The target is a DUF3850 domain-containing protein from Lactococcus.

Target sequence: MKTHELKLDTKYFDDVKSGKKDFEIRKNDRDFEVGDILELKKYKSYKNGKKPHYVMTDSDSVLKTYNSDRADTIKVKVKSIIKAESWNMDKNFTDPLIFEGKMIFKYGISGVSKVLKDYFGSEYVPDGYVVMKIEVVPVEGNE

Starting nanobody (both chains are numbered sequentially): QVQLQESGGGLVQPGGSLRLSCAASGTILSKHLTGWYRQAPGKERELVASIAVIGMLEYAESVEGRFTISRDNVKNTLYLQMNSLKPEDTAMYYCRDITLRSWGQGTQVTVSS

Predicted starting complex, target first:
Amino acid sequence: MKTHELKLDTKYFDDVKSGKKDFEIRKNDRDFEVGDILELKKYKSYKNGKKPHYVMTDSDSVLKTYNSDRADTIKVKVKSIIKAESWNMDKNFTDPLIFEGKMIFKYGISGVSKVLKDYFGSEYVPDGYVVMKIEVVPVEGNE
Amino acid sequence: QVQLQESGGGLVQPGGSLRLSCAASGTILSKHLTGWYRQAPGKERELVASIAVIGMLEYAESVEGRFTISRDNVKNTLYLQMNSLKPEDTAMYYCRDITLRSWGQGTQVTVSS
């Protein structure tokens, strides 16, 4: 099982940290597997083309950095993986999504739709992307 | 009708740089997931870089740190700055509106001494 470093937009960082946003949607170019760890680095992107950057908290200040090692970080574990084809077939129904006999993302249908629109501008997941159920794990604090 | 017109390809030496442009009409790039793909001879098309509606950037591992995707929302144009080019980057490069599954016609990049 591998650890993957990924950028997480500041808009969703707190909700992932608290467990309220319990999914991630990513291009599957890393061969994600159930049980993998995602190191989600706090990251700010801009619609107007301004240079994106990592975000760190230093005492009581929120600062930018270009060093991912210094970024505020959440570790999450991949619990399940839904391919785009399976996701898109489920979204043709108005019922809540069911995955492996149980699934209701804590964000609900409207919350998930908003995240999809923020990324894709659509409720459909593009080919080659996966939706991952995630669970927050303790930050590695003893190093 | 969606039209994506790439430009900026060419022949360049290893270590060189190129900037690709993709002018779009019939779609607003800032409202969709958009990106660059490439296809080397005998290979499948692969995603090189993408930019989300919110502005989140993603890169293939093979190009991270060397390539930069950006978007000019006023000109409705997508860019790919390619630095430290390697022979392995030789490919036809395609602009894509990924959300609409629309492709450009491609621009050739050849990295050769």
């Amino acid at each position: 099982m591998k650890t993957h470093e990924l950028k997480l937009d500041t808009k969703y960082f707190d909700d992932v940290k608290s467990g309220k946003k319990d999914f991630e949607i990513r291009k599957n170019d890393r061969d994600f597997e159930v049980g993998d760890i995602l190191e989600l680095k706090k990251y700010k992107s801009y619609k107007n083309g301004k240079k994106p950057h990592y975000v760190m908290t230093d005492s009581d200040s929120v600062l930018k950095t270009y060093n991912s090692d210094r970024a505020d970080t959440i570790k999450v574990k991949v619990k399940s993986i839904i391919k785009a084809e399976s996701w898109n077939m489920d979204k043709n129904f108005t019922d809540p999504l069911i995955f492996e006999g149980k699934m209701i993302f804590k964000y609900g249908i409207s919350g998930v739709s908003k995240v999809l629109k923020d990324y894709f501008g659509s409720e459909y997941v593009p080919d080659g992307y996966v939706v991952m159920k995630i669970e927050v794990v303790p930050v590695e604090g003893n190093e | 009708q969606v039209q994506l017109q790439e430009s900026g390809g060419g022949l360049v030496q290893p270590g060189g740089s190129l900037r690709l442009s993709c002018a779009a009409s019939g779609t607003i790039l800032s409202k969709h997931l958009t990106g660059w793909y490439r296809q080397a001879p005998g290979k499948e098309r692969e995603l090189v870089a993408s930019i989300a509606v919110i502005g989140m950037l993603e890169y293939a591992e093979s190009v991270e740190g060397r390539f930069t995707i950006s978007r000019d929302n006023v000109k409705n144009t997508l860019y790919l700055q390619m630095n430290s080019l390697k022979p392995e980057d030789t490919a036809m490069y395609y602009c894509r509106d990924i959300t609409l599954r629309s492709w450009g016609q491609g621009t050739q990049v050849t990295v050769s001494s």

All structures and effects described here come from comparing computational predictions, and none is measured.

## Variant 1

V53->T in CDR2 is predicted to be strongly deleterious. The binder's V53 forms a backbone hydrogen bond with target Y119 and rests against Y119 and F120. With threonine, the nanobody cannot be placed reliably. The two side chains are similar in shape, so a hydroxyl probably suits this aromatic patch poorly.

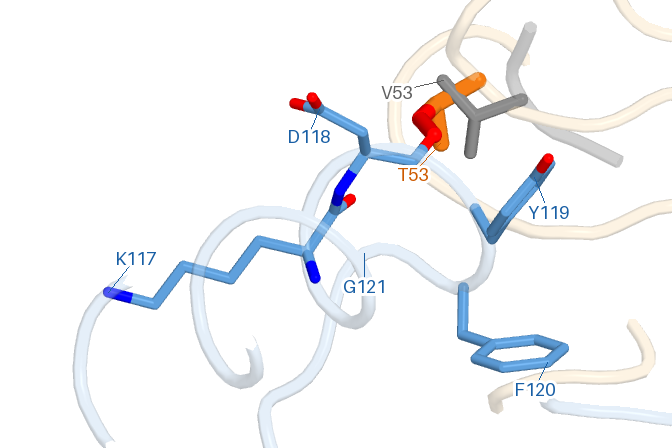
V53->T beside target Y119 and F120, with the old side chain gray, the new one orange and target residues blue. Only one of the repeated predictions is pictured each time, with dashes for its possible hydrogen bonds; a bond that most other predictions lack is treated as absent in the text.

## Variant 2

With E58->D in CDR2, computed binding goes up. The binder loses a salt bridge to target R26, and the aspartate lies near the like-charged target D29, so the local contacts do not explain the gain. It may arise elsewhere: binder M56 now meets target D9, and binder R101 contacts and hydrogen-bonds to target Y124. This variant becomes the reference.

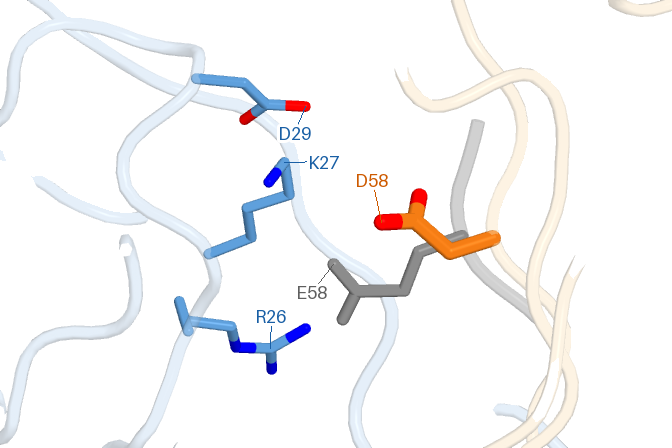
E58->D with target R26, K27 and D29.

## Variant 3

The modelled interface deteriorates with L33->F in CDR1. Both side chains lie against target F120 and Y129. The ring also reaches P126, but the backbone hydrogen bond to F120 disappears. Binder I98 loses P126 and M56 loses target K7, suggesting that the extra bulk disturbs other contacts. L33 is retained.

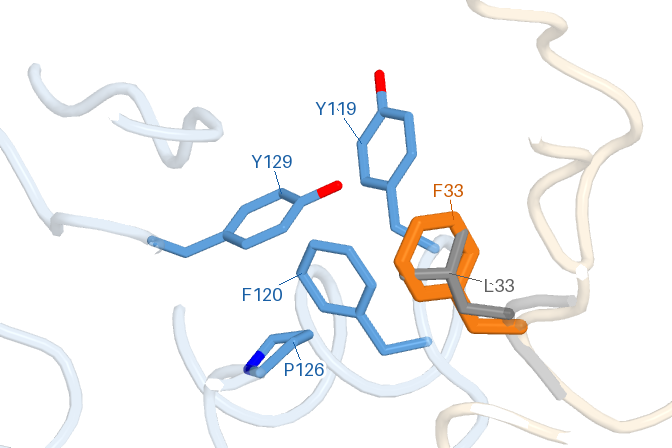
L33->F with target F120, P126 and Y129.

## Variant 4

I54->R + T99->H + R101->F is expected to hurt greatly, and no reliable complex emerges. In the reference, CDR2 residue I54 contacts target D9 and D118, with a backbone hydrogen bond to the latter. In CDR3, T99 hydrogen-bonds to the target F120 backbone, while R101 engages Y124 and forms a salt bridge with D127. Phenylalanine cannot keep that bridge, but the replacements cannot be judged separately.

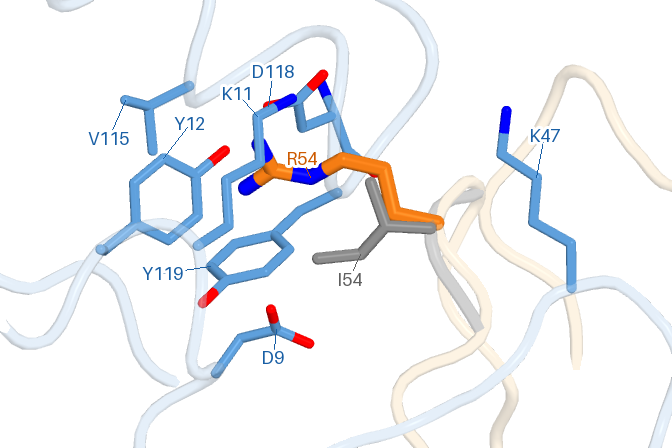
I54->R near target D9, D118 and Y119, with the variant laid onto the reference pose.

## Variant 5

For G55->L + L57->I + R101->K, computed binding goes down sharply and the binding mode is uncertain. In the reference CDR2, G55 only grazes target S45 and Y46, and L57 lies against P52. Leucine may crowd the loop at 55, or lysine may fail to reproduce the arginine's contacts with Y124 and D127. Neither explanation is isolated.

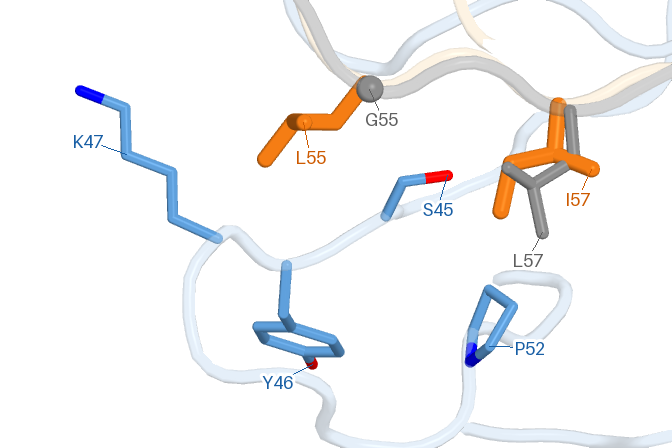
G55->L and L57->I with target S45, Y46, K47 and P52.

## Variant 6

A52->S in CDR2 is predicted to be highly deleterious. Serine touches target Y119, as alanine does, and binder M56 also reaches this tyrosine. However, I54 loses target D9, and M56 loses K7 and Y43. A polar group beside the ring may shift the loop and loosen these contacts.

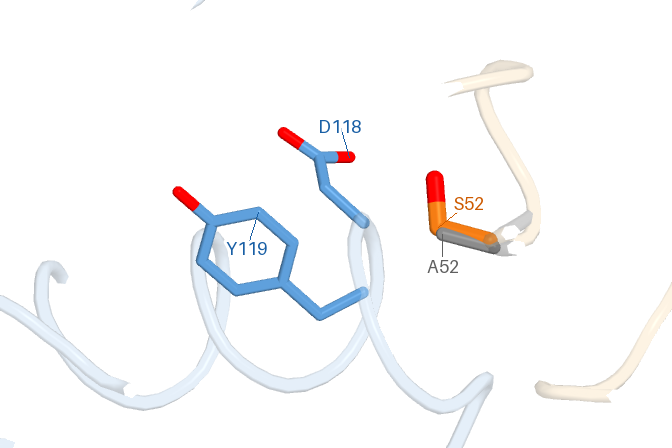
A52->S with target D118 and Y119.

## Variant 7

Computed binding goes down with I98->T in CDR3. Threonine still meets target P126, but binder R101 loses its hydrogen bond and side-chain contact with target Y124. The smaller, more polar residue may support this loop less well.

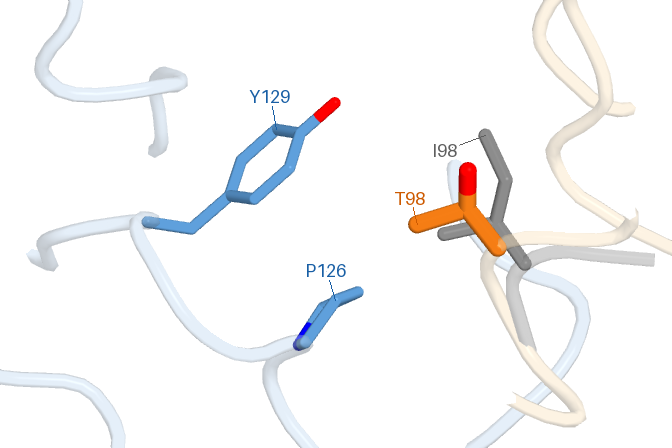
I98->T with target P126 and Y129.

## Variant 8

A52->G is expected to hurt severely. The replacement removes the methyl group that rests on target Y119, and the nanobody's position becomes uncertain. Together with the serine result, this suggests that CDR2 relies on a small, purely nonpolar side chain here.

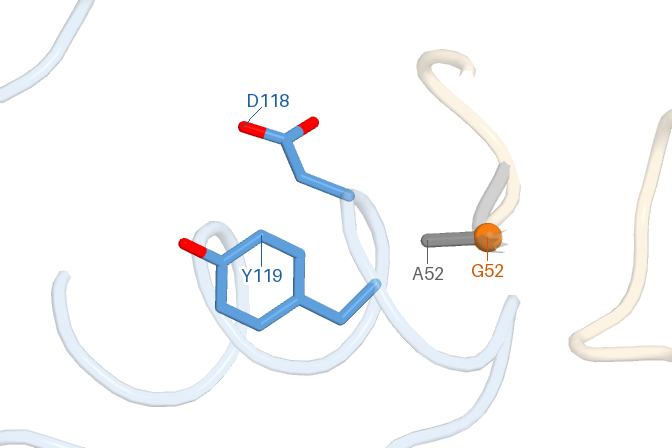
A52->G near target D118 and Y119, with the variant laid onto the reference pose.

## Variant 9

With L33->D, the modelled interface deteriorates drastically, leaving no dependable arrangement of the chains. The binder's leucine lies against target F120 and Y129. A carboxylate there would probably give up water without finding a compensating charge.

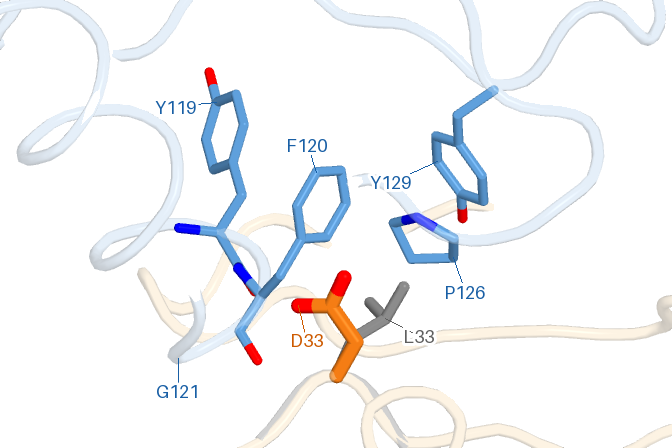
L33->D near target F120, P126 and Y129, with the variant laid onto the reference pose.

## Variant 10

The CDR1 combination L29->F + L33->F + T34->V is predicted to be beneficial. F33 again adds target P126 to its contacts with F120 and Y129, at the cost of the backbone hydrogen bond. Binder M56 gains target Y119, T99 gains G121, and D58 forms a salt bridge with K27, while I54 releases D118 and L57 releases P52.

Positions 29 and 34 make no persistent target contact before or after. Since L33->F alone is predicted to hurt, one or both of these replacements may help indirectly, perhaps by shaping CDR1 around the ring. All three enter the reference.

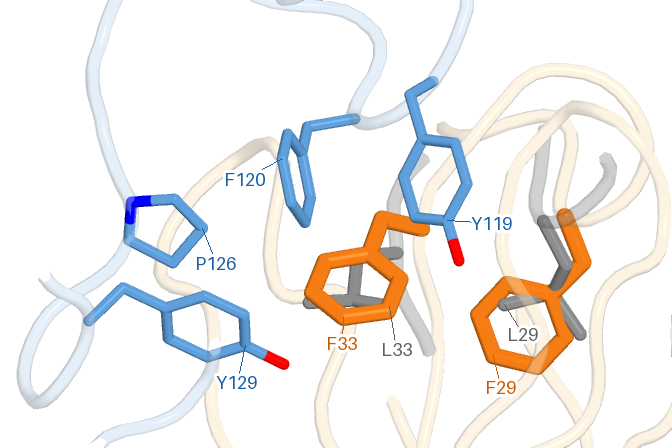
L33->F and L29->F with target Y119, F120, P126 and Y129.

## Variant 11

Computed binding goes down steeply with A52->L + I54->L + R101->I, and the complex is poorly defined. In the reference, A52 and I54 both contact target Y119, I54 also meets D9, and R101 only brushes N88, Y124 and D127. Leucine may be too large at 52, although the other replacements could equally be responsible.

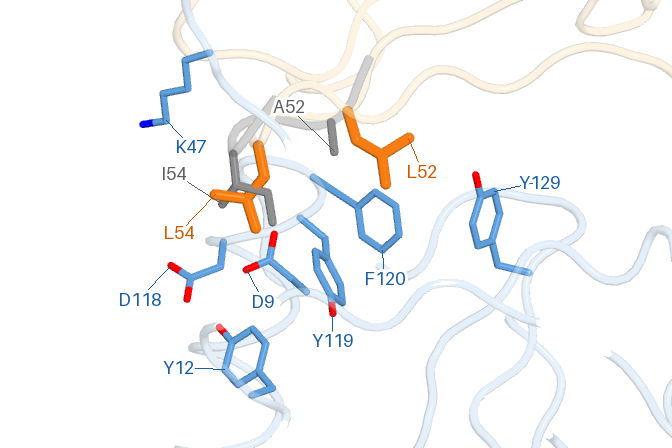
I54->L and A52->L with target D9, D118 and Y119.

## Variant 12

The modelled interface improves with L57->P in CDR2. The reference leucine only skims target S45, whereas proline sits against target P52. Neighbouring M56 gains a hydrogen bond from its backbone to S45, although D58 loses its salt bridge with K27. Proline may hold the backbone in a shape that suits this target loop. The replacement is carried forward.

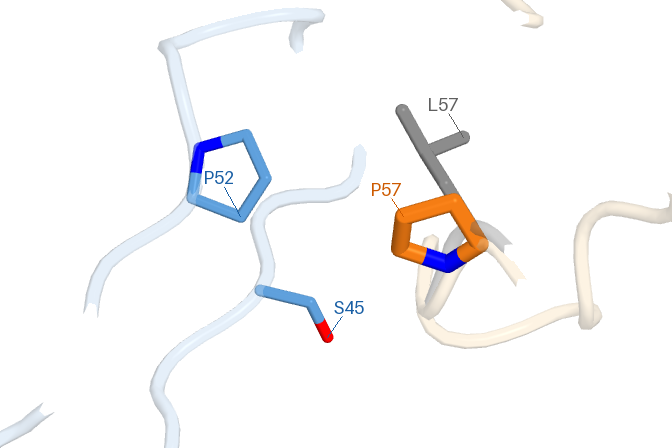
L57->P with target S45 and P52.

## Variant 13

F33->P is expected to hurt substantially. The nanobody adopts a different pose, in which position 33 meets target M103 instead of F120, P126 and Y129. Losing the ring and constraining the backbone probably make CDR1 a poor match for its former site.

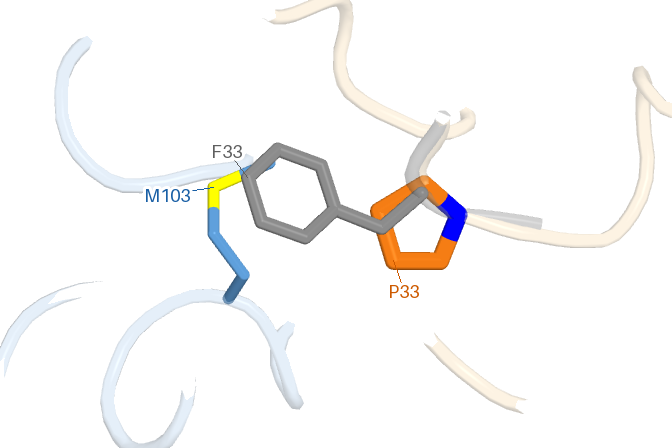
F33->P beside target M103, with the old binder laid onto the new pose.

## Variant 14

V53->L + D58->E + R101->G is predicted to be strongly deleterious and yields no trustworthy placement. Leucine enlarges the side chain against target Y119 and F120, and glycine removes the arginine that pairs with D127. The reference D58 has no lasting target contact. Crowding at 53 and the lost charge at 101 are plausible causes, but remain unseparated.

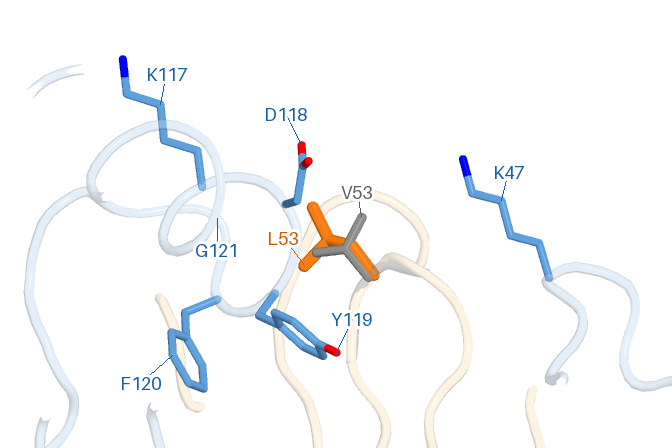
V53->L with target D118, Y119 and F120.

## Variant 15

With S50->A in CDR2, computed binding goes down markedly. Serine makes only glancing contact with target Y129, and alanine has no stable target contact. Binder I54 even regains D118 and its backbone hydrogen bond. These contacts do not account for so large an effect.

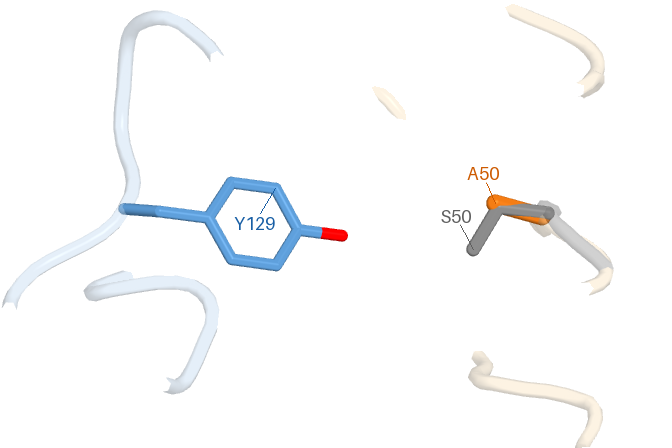
S50->A beside target Y129.

## Variant 16

The modelled interface deteriorates with F33->M. Methionine keeps target F120 and Y129 but misses P126, and binder V53 loses F120. Binder I98 picks up P126 and I54 regains D118, apparently without compensating. In this reshaped context, a rigid ring seems to fit better than a flexible chain, and F33 is retained.

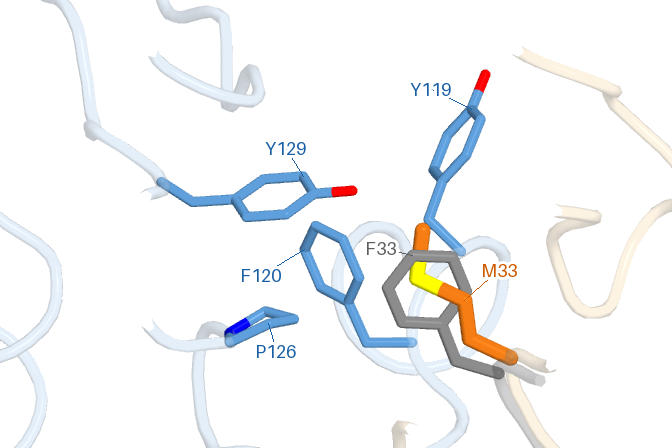
F33->M with target F120, P126 and Y129.

## Final design and target preferences

The best design is variant 12, carrying L29->F + L33->F + T34->V + L57->P + E58->D. Its interface is predicted with confidence, and its computed binding is far better than that of the starting nanobody.

Final sequence: QVQLQESGGGLVQPGGSLRLSCAASGTIFSKHFVGWYRQAPGKERELVASIAVIGMPDYAESVEGRFTISRDNVKNTLYLQMNSLKPEDTAMYYCRDITLRSWGQGTQVTVSS

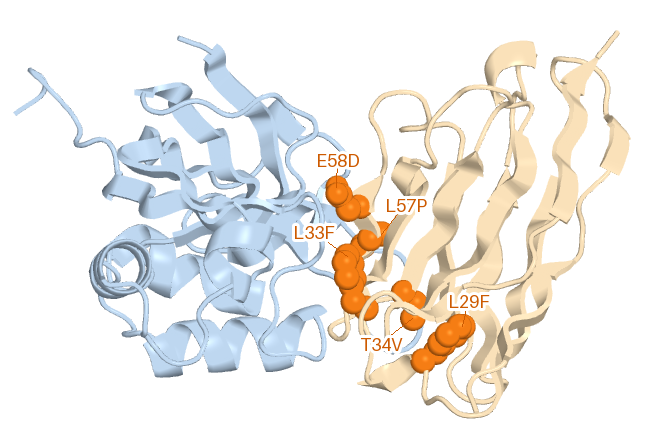
The final complex, with the target pale blue, the binder pale orange and side chains that differ from the start as orange spheres.

The predictions favor nonpolar side chains around target Y119, F120, P126 and Y129. The binder does best with alanine at 52 and valine at 53, whose backbone hydrogen-bonds to Y119. Position 33 suits a bulky hydrophobe, with phenylalanine preferred when accompanied by F29 and V34. I54 and M56 extend the contact toward target D9 and Y43, and proline at 57 suits target P52.

At the edges, the favored design keeps hydrogen bonds from binder T99 and N73 to the backbones of target F120 and K47. It also pairs binder R101 with D127 and E64 with K7, though none of these binder residues is tested alone. Aspartate is preferred at 58 despite having no lasting contact in the final model.

The predictions argue against hydroxyls at binder positions 52, 53 and 98, glycine at 52, and aspartate or proline at 33. Methionine at 33 carries a smaller penalty, and S50 is best kept despite its minimal contact.